# Sequence changes in a minibinder modeled against a DUF2188 family protein

The target was a bacterial DUF2188 family protein, or possibly one domain of it.

Target sequence: MANSNNYWTHQRPDGTWATKREGGTNASSVSPTQAEEWERNKELARESGGEAFLTNREHKIRERNTYGNDPRKTKG

Starting binder sequence: SELERLRREIKRLIRQIPDPLERRMMNFILDDMEEFLERARRSGALSARLRRRVIRSYRSIIELLRSILREAREQQAA

Predicted starting complex, target first:
Amino acid sequence: MANSNNYWTHQRPDGTWATKREGGTNASSVSPTQAEEWERNKELARESGGEAFLTNREHKIRERNTYGNDPRKTKG
Amino acid sequence: SELERLRREIKRLIRQIPDPLERRMMNFILDDMEEFLERARRSGALSARLRRRVIRSYRSIIELLRSILREAREQQAA
Repeated sequence: MANSNNYWTHQRPDGTWATKREGGTNASSVSPTQAEEWERNKELARESGGEAFLTNREHKIRERNTYGNDPRKTKG
Repeated sequence: SELERLRREIKRLIRQIPDPLERRMMNFILDDMEEFLERARRSGALSARLRRRVIRSYRSIIELLRSILREAREQQAA
């Protein structure tokens, strides 16, 4: 969980939204809208068993989804 | 250059963030901004307008970082 499969989405200066794997060299995806890119981020994080993070235009964390050993998968 | 100076200041401030999640967030943002800038430079798409937007974004990030550090200082004082 610590860092290797975490994906972050933020808005770029041209108004597009980018998702990048933490520690990666290139953006994994770029889309014109936050909603499209957030869904792509969640797919990437789920496939890798990591975490998906979304920041707003002011760079605050808005959403966090954890997919690996996530205790919340066990409902009660 | 102004961009290089701002980038160095951002890195300096990030190192001071005590919360590991906030530090990871700010590193991610800076890394993607640098990739965006480098791609624009290589393709010749770094217009004066786009350069000004990047400068404004870097300055906004510095303001955010100073806010984060101020809040951390206040928590230590409590």

All structures and binding outcomes described here were computed from models of the complex, not measured.

## 1. L21I and I61T

Together, L21I and I61T appeared detrimental to predicted binding. In the parent sequence, L21 of helix 2 lay against target W8, F53 and I61, while the binder's own I61, in helix 3, grazed target H59. The mutant could not be placed reliably. Branching nearer the backbone at 21 may have fitted the hydrophobic patch poorly, although threonine at 61 could also have been responsible.

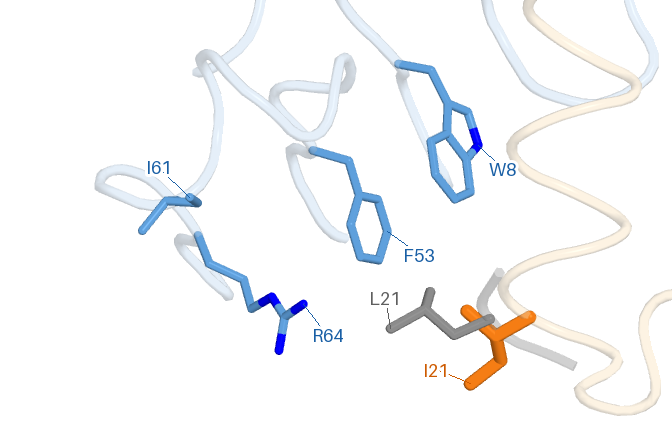
Binder change L21I near target W8, F53, I61 and R64, with the old side chain gray, the new one orange and target residues blue. Only one of the repeated predictions is pictured each time, with dashes for its possible hydrogen bonds; the text follows the consensus of the predictions, so the two can differ.

## 2. F36Y and I61V

The predicted effect of F36Y with I61V on binding was unfavorable. Binder F36, in helix 2, had covered target R12, P13 and D14, where a strand runs into a loop. The mutant added a hydroxyl to that ring and shortened binder residue 61. Its position on the target was uncertain, and neither change could be singled out.

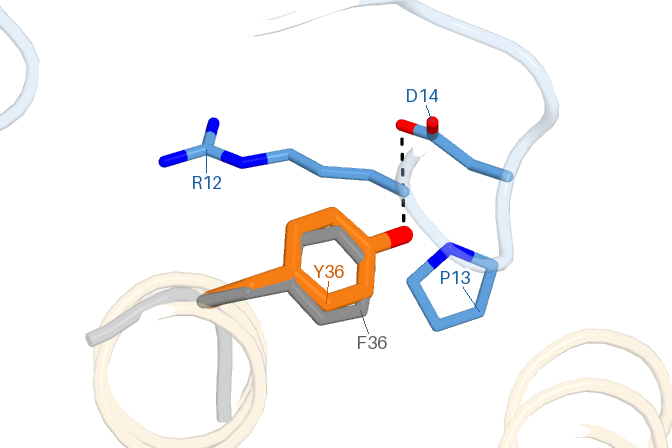
F36Y beside target R12, P13 and D14.

## 3. F36H and R53H

Given F36H and R53H, predicted binding dropped. Binder R53, in helix 3, had lightly touched target P13 and D14, so both changes affected the surface covered by F36. No dependable complex emerged. A smaller, more polar ring at 36 may have been a poorer partner for proline, but it was not tested alone.

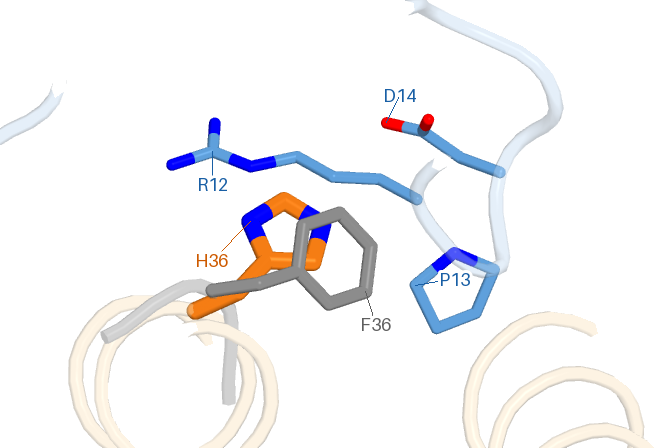
F36H beside target R12, P13 and D14.

## 4. L21E and D32G

The pair L21E and D32G appeared to harm modeled binding. Binder D32, in helix 2, had rested on and hydrogen-bonded to target H10 and formed a salt bridge with R12. Glycine can do none of this and tends to destabilize helices, while glutamate brought charge to a hydrophobic position. Either could explain why the mutant had no well-defined pose.

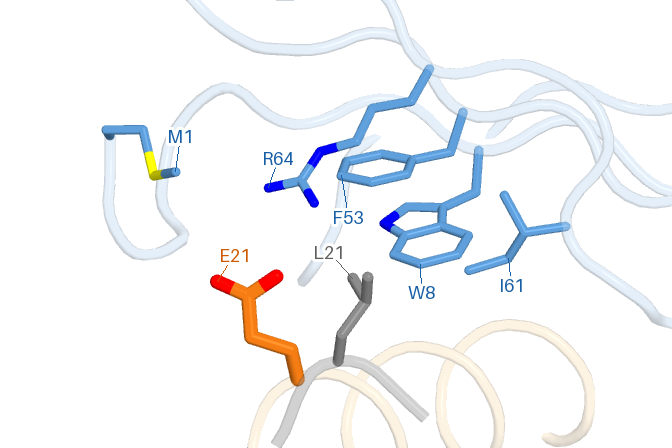
L21E, with the mutant laid onto the parent pose, near target M1, W8, F53, I61 and R64.

## 5. L21R and I61E

The computed effect of L21R and I61E on binding was detrimental. Both exchanged a hydrophobic binder residue for a charged one, and the docking was again unreliable. The result was consistent with target W8, F53 and I61 preferring leucine, although every replacement of L21 came with a second change.

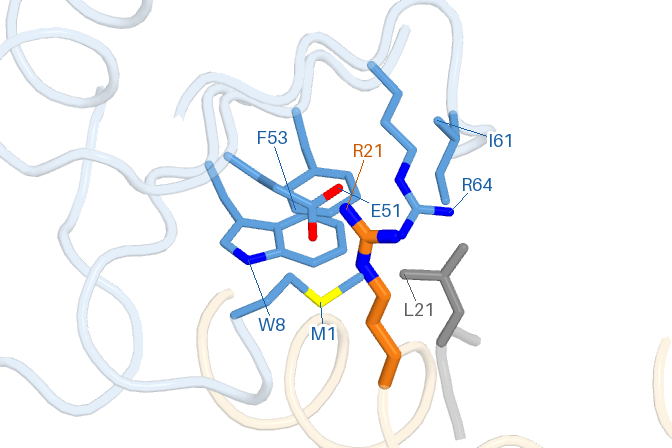
L21R, with the mutant laid onto the parent pose, near target M1, W8, E51, F53, I61 and R64.

## 6. F28L and L64Y

With F28L and L64Y, predicted binding stayed about level. Binder F28, in helix 2, had spanned target strand residues W8, T9, H10 and K20, whereas leucine met only W8 and E22. In helix 3, tyrosine kept the contact of L64 with target H59 and extended to K60. A loss at one site may have offset a gain at the other, or both may have mattered little.

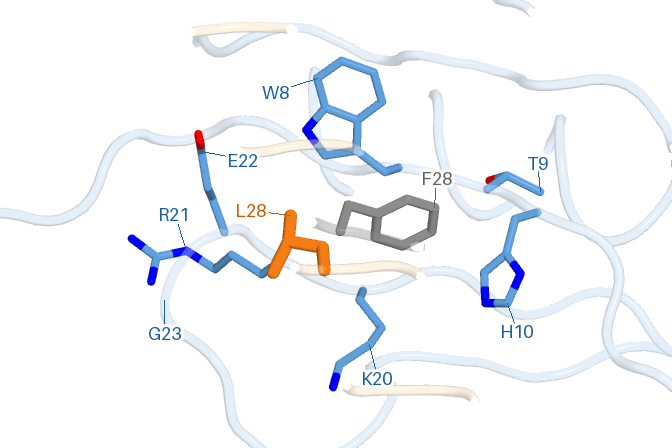
F28L among target W8, T9, H10, K20, R21, E22 and G23.

## 7. I68D

I68D appeared highly beneficial to predicted binding. Binder I68, in helix 3, had made no consistent contact with the target, but aspartate formed a salt bridge with target loop residue K60. Pairing an acid with this lysine probably extended the interface along the helix. The mutant became the parent sequence.

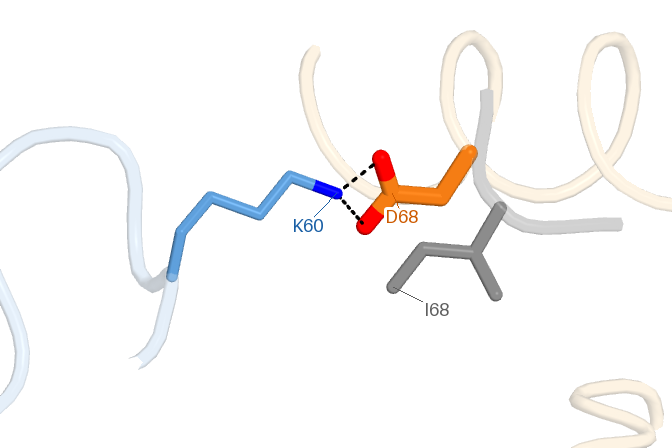
I68D beside target K60.

## 8. M25Y

The predicted effect of M25Y on binding was strongly detrimental. In the parent sequence, M25 of helix 2 nestled among target W8, T55, H59 and K60. With tyrosine, the model could not settle on a trustworthy arrangement. The bulky, rigid ring probably did not fit a space to which flexible methionine could adapt.

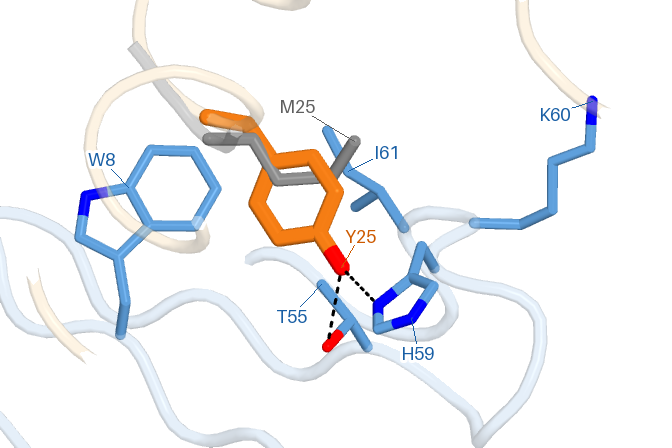
M25Y among target W8, T55, H59, K60 and I61.

## 9. D31S

Given D31S, modeled binding rose. Binder D31, in helix 2, had engaged target K20 through a backbone hydrogen bond, with no salt bridge despite its charge. Serine hydrogen-bonded to K20 through its side chain, suggesting that a short hydroxyl was better placed here than a carboxylate. The change was carried forward.

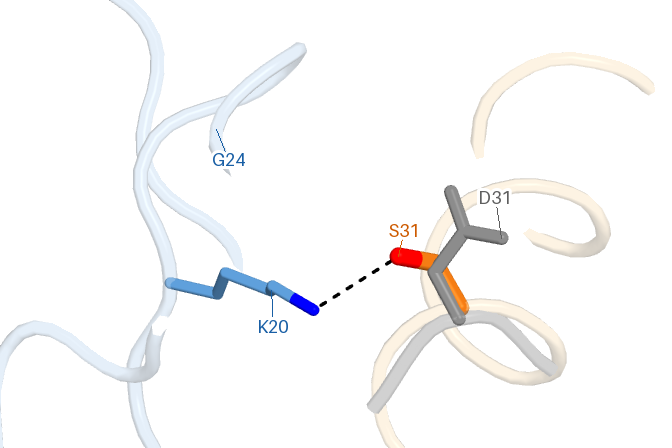
D31S beside target K20 and G24.

## 10. M25I and M33S

M25I with M33S appeared very damaging to predicted binding, and the resulting pose was unreliable. Binder M33, in helix 2, had lain across target H10 and P13, a distance serine is probably too short to span. Branched isoleucine may also have fitted poorly between target W8 and T55. The two effects could not be separated.

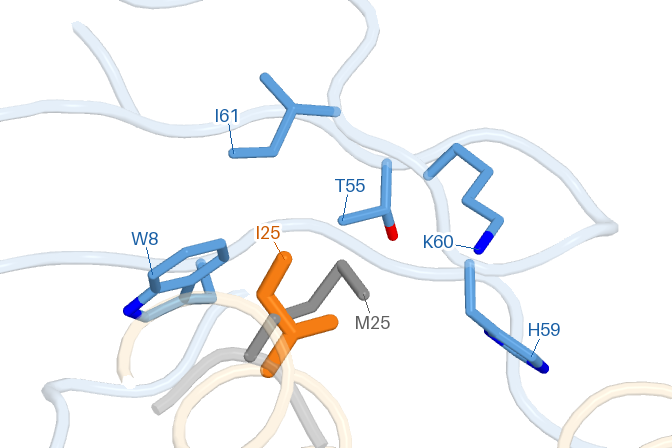
M25I among target W8, T55, H59, K60 and I61.

## 11. F28K and R53K

The computed effect of F28K and R53K on binding was strongly unfavorable. Binder F28 had covered the target strands, and R53 had leaned on target P13. No credible complex was obtained. R53K preserved charge, whereas F28K replaced an aromatic ring with a positive charge near target K20, making it the likelier, though unproven, cause.

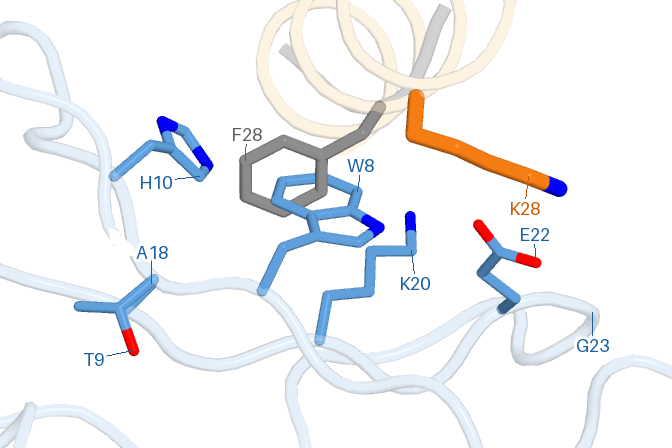
F28K among target W8, T9, H10, A18, K20, E22 and G23.

## 12. M25S and F28L

With M25S and F28L, predicted binding fell. Serine retained the contact with target W8 but not those of methionine with T55, H59 and K60. Leucine touched target W8, K20 and E22 but gave up T9 and H10, and binder M33 also lost contact with H10. Shrinking both neighboring side chains probably left the middle of the interface underfilled.

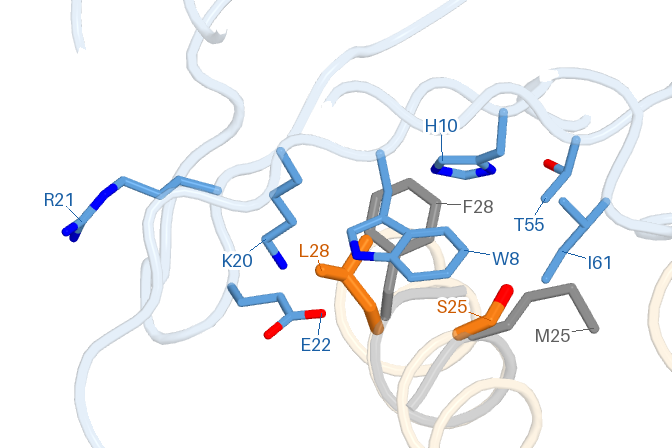
F28L and M25S near target W8, H10, K20, R21, E22, T55 and I61.

## 13. M25N and L64A

M25N and L64A together appeared beneficial to predicted binding. Methionine at 25 had offered only packing, whereas asparagine lay against target W8 and I61 and hydrogen-bonded to T55 and the backbone of H59. Alanine at 64 only brushed target E58 and H59, where leucine had pressed on H59.

Elsewhere, binder S60 gained a hydrogen bond to target H59, and the salt bridge from binder D68 to target K60 was recovered. The amide may have satisfied polar groups in the pocket while alanine made room for the loop, but neither was isolated. Both changes entered the parent sequence.

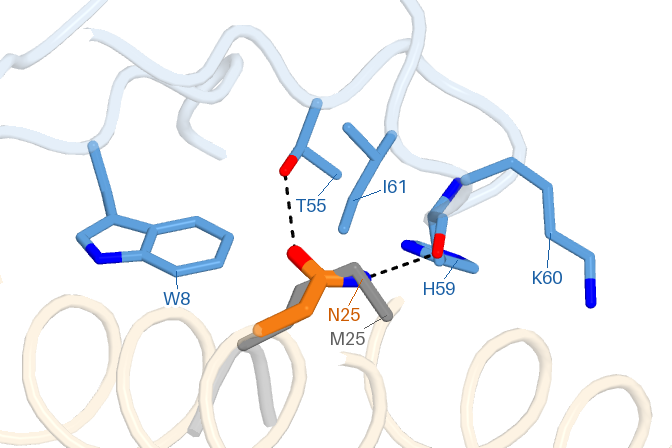
M25N among target W8, T55, H59, K60 and I61.

## 14. R24Q and I61A

The modeled effect of R24Q and I61A on binding was severely detrimental. Binder R24, in helix 2, had rested on target W8 and formed a salt bridge with E22, and binder I61 now sat against target H59. The mutant's placement was uncertain. Loss of the charge pair, loss of hydrophobic bulk, or both could have been responsible.

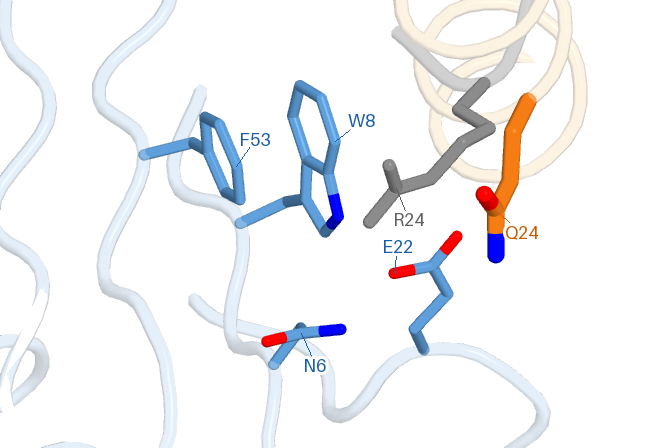
R24Q, with the mutant laid onto the parent pose, near target N6, W8, E22 and F53.

## 15. N25L and R53A

Given N25L and R53A, predicted binding dropped sharply. Leucine fitted against target W8, T55 and I61 but lacked the hydrogen bonds of asparagine. Alanine still touched target P13 but lost the hydrogen bond that R53 had made to its backbone.

Binder S31 also lost its hydrogen bonds to target K20, which instead contacted and formed a salt bridge with binder D32, and binder E35 left target N26. Packing apparently could not replace the lost polar interactions, although the share of each change was unresolved.

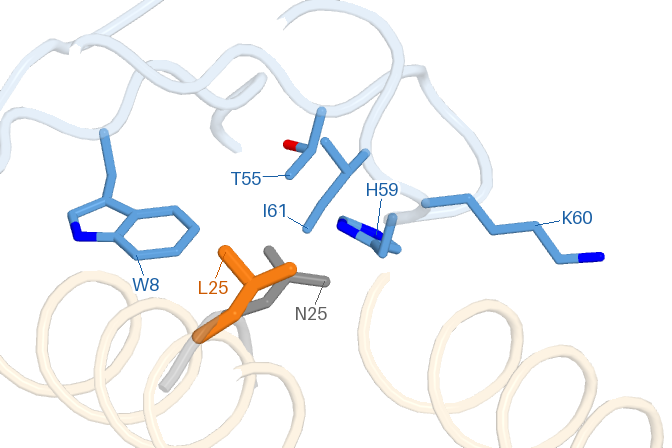
N25L among target W8, T55, H59, K60 and I61.

## 16. S31P and E35D

S31P with E35D appeared highly detrimental to computed binding. Binder S31 had hydrogen-bonded to target K20. Binder E35, a turn further along helix 2, had formed a salt bridge with K20, touched N26 and hydrogen-bonded to the backbone of A27. The mutant had no convincing pose. Proline may have distorted the helix, and aspartate may have been too short to reach these partners.

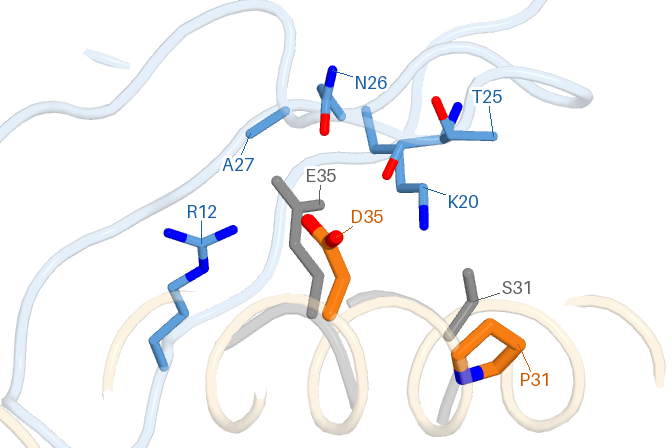
E35D and S31P near target R12, K20, T25, N26 and A27.

## 17. V54I and S57T

The predicted effect of V54I and S57T on binding was favorable. Each added a methyl group in helix 3. Isoleucine kept the contact of valine with target P13, and threonine also packed there, whereas serine had only skimmed target H59. Fuller enclosure of the proline ring was a plausible explanation. Both changes were retained.

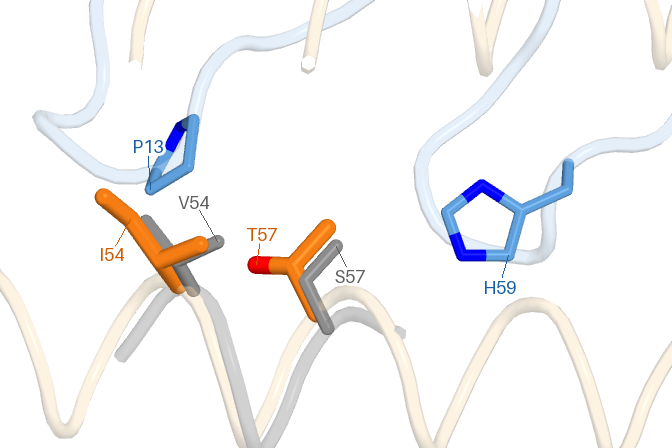
S57T and V54I near target P13 and H59.

## 18. I17M and M26Y

With I17M and M26Y, predicted binding increased. Binder loop residue 17 made no sustained target contact before or after. In helix 2, M26 had grazed target H59, and tyrosine grazed both H59 and K60. These marginal contacts did not explain the gain. The mutant became the parent sequence.

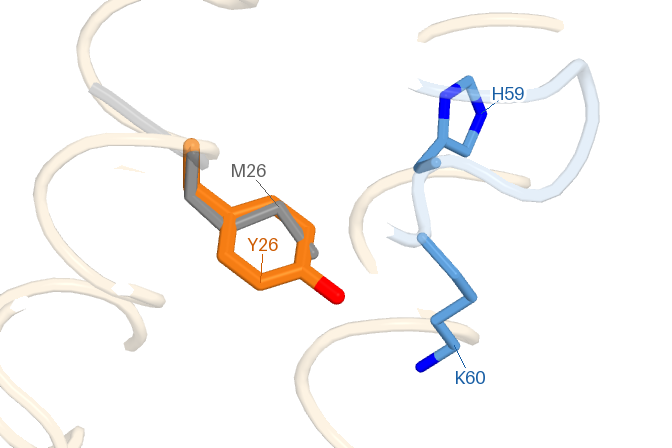
M26Y beside target H59 and K60.

## 19. E4D and P20S

E4D and P20S appeared inconsequential for predicted binding. Neither binder position, in helices 1 and 2 respectively, engaged the target steadily in either form. Binder I29 gained a contact with target H10, while binder L21 lost one with target I61. The parent sequence was kept.

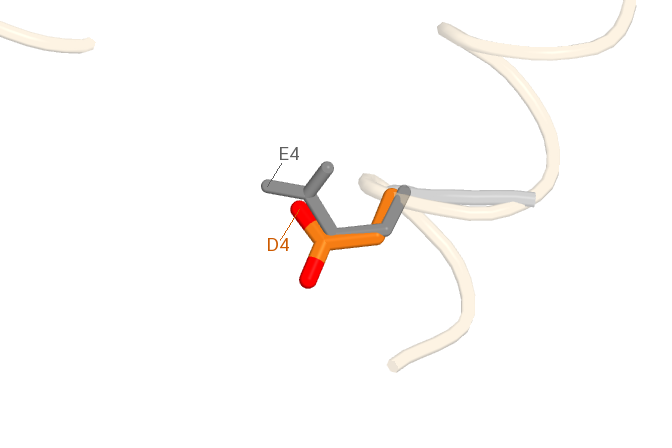
E4D, with no target residue close enough to be drawn.

## Final design and target preferences

The best design was mutant 18, which carried I17M, M25N, M26Y, D31S, V54I, S57T, L64A and I68D. Its interface was modeled with confidence, and it was predicted to bind far better than the starting binder.

Final binder sequence: SELERLRREIKRLIRQMPDPLERRNYNFILSDMEEFLERARRSGALSARLRRRIIRTYRSIIEALRSDLREAREQQAA

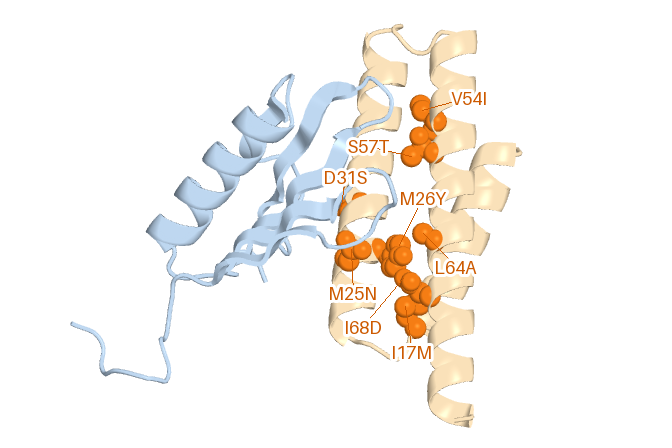
The whole final complex, with the target pale blue, the binder pale orange and side chains that differ from the start as orange spheres.

The predictions favored a hydrophobic face on binder helix 2, with L21 against target W8, F53 and I61, and F28 across target W8, T9, H10 and K20. Target P13 was best surrounded by binder M33, F36, I54 and T57, with R53 hydrogen-bonding to its backbone. At binder position 25, the models preferred asparagine, alongside A64, as a compact amide able to reach target T55 and the H59 backbone. Binder I29, S60 and I61 also met target H59.

Around this core, the favored side chains complemented the target's charges: binder R24 for target E22, binder D32 and E35 for target R12 and K20, and binder D68 for target K60. Binder position 31 was better served by serine than by aspartate. Of the gains, only I68D and D31S were established individually.

The predictions argued most directly against tyrosine at binder position 25. On the weaker evidence of paired changes, they also disfavored charge at 21, 28 or 61, more polar rings at 36, proline or glycine within the binding face of helix 2, and shortening the side chains at 24, 33, 35, 53 or 61.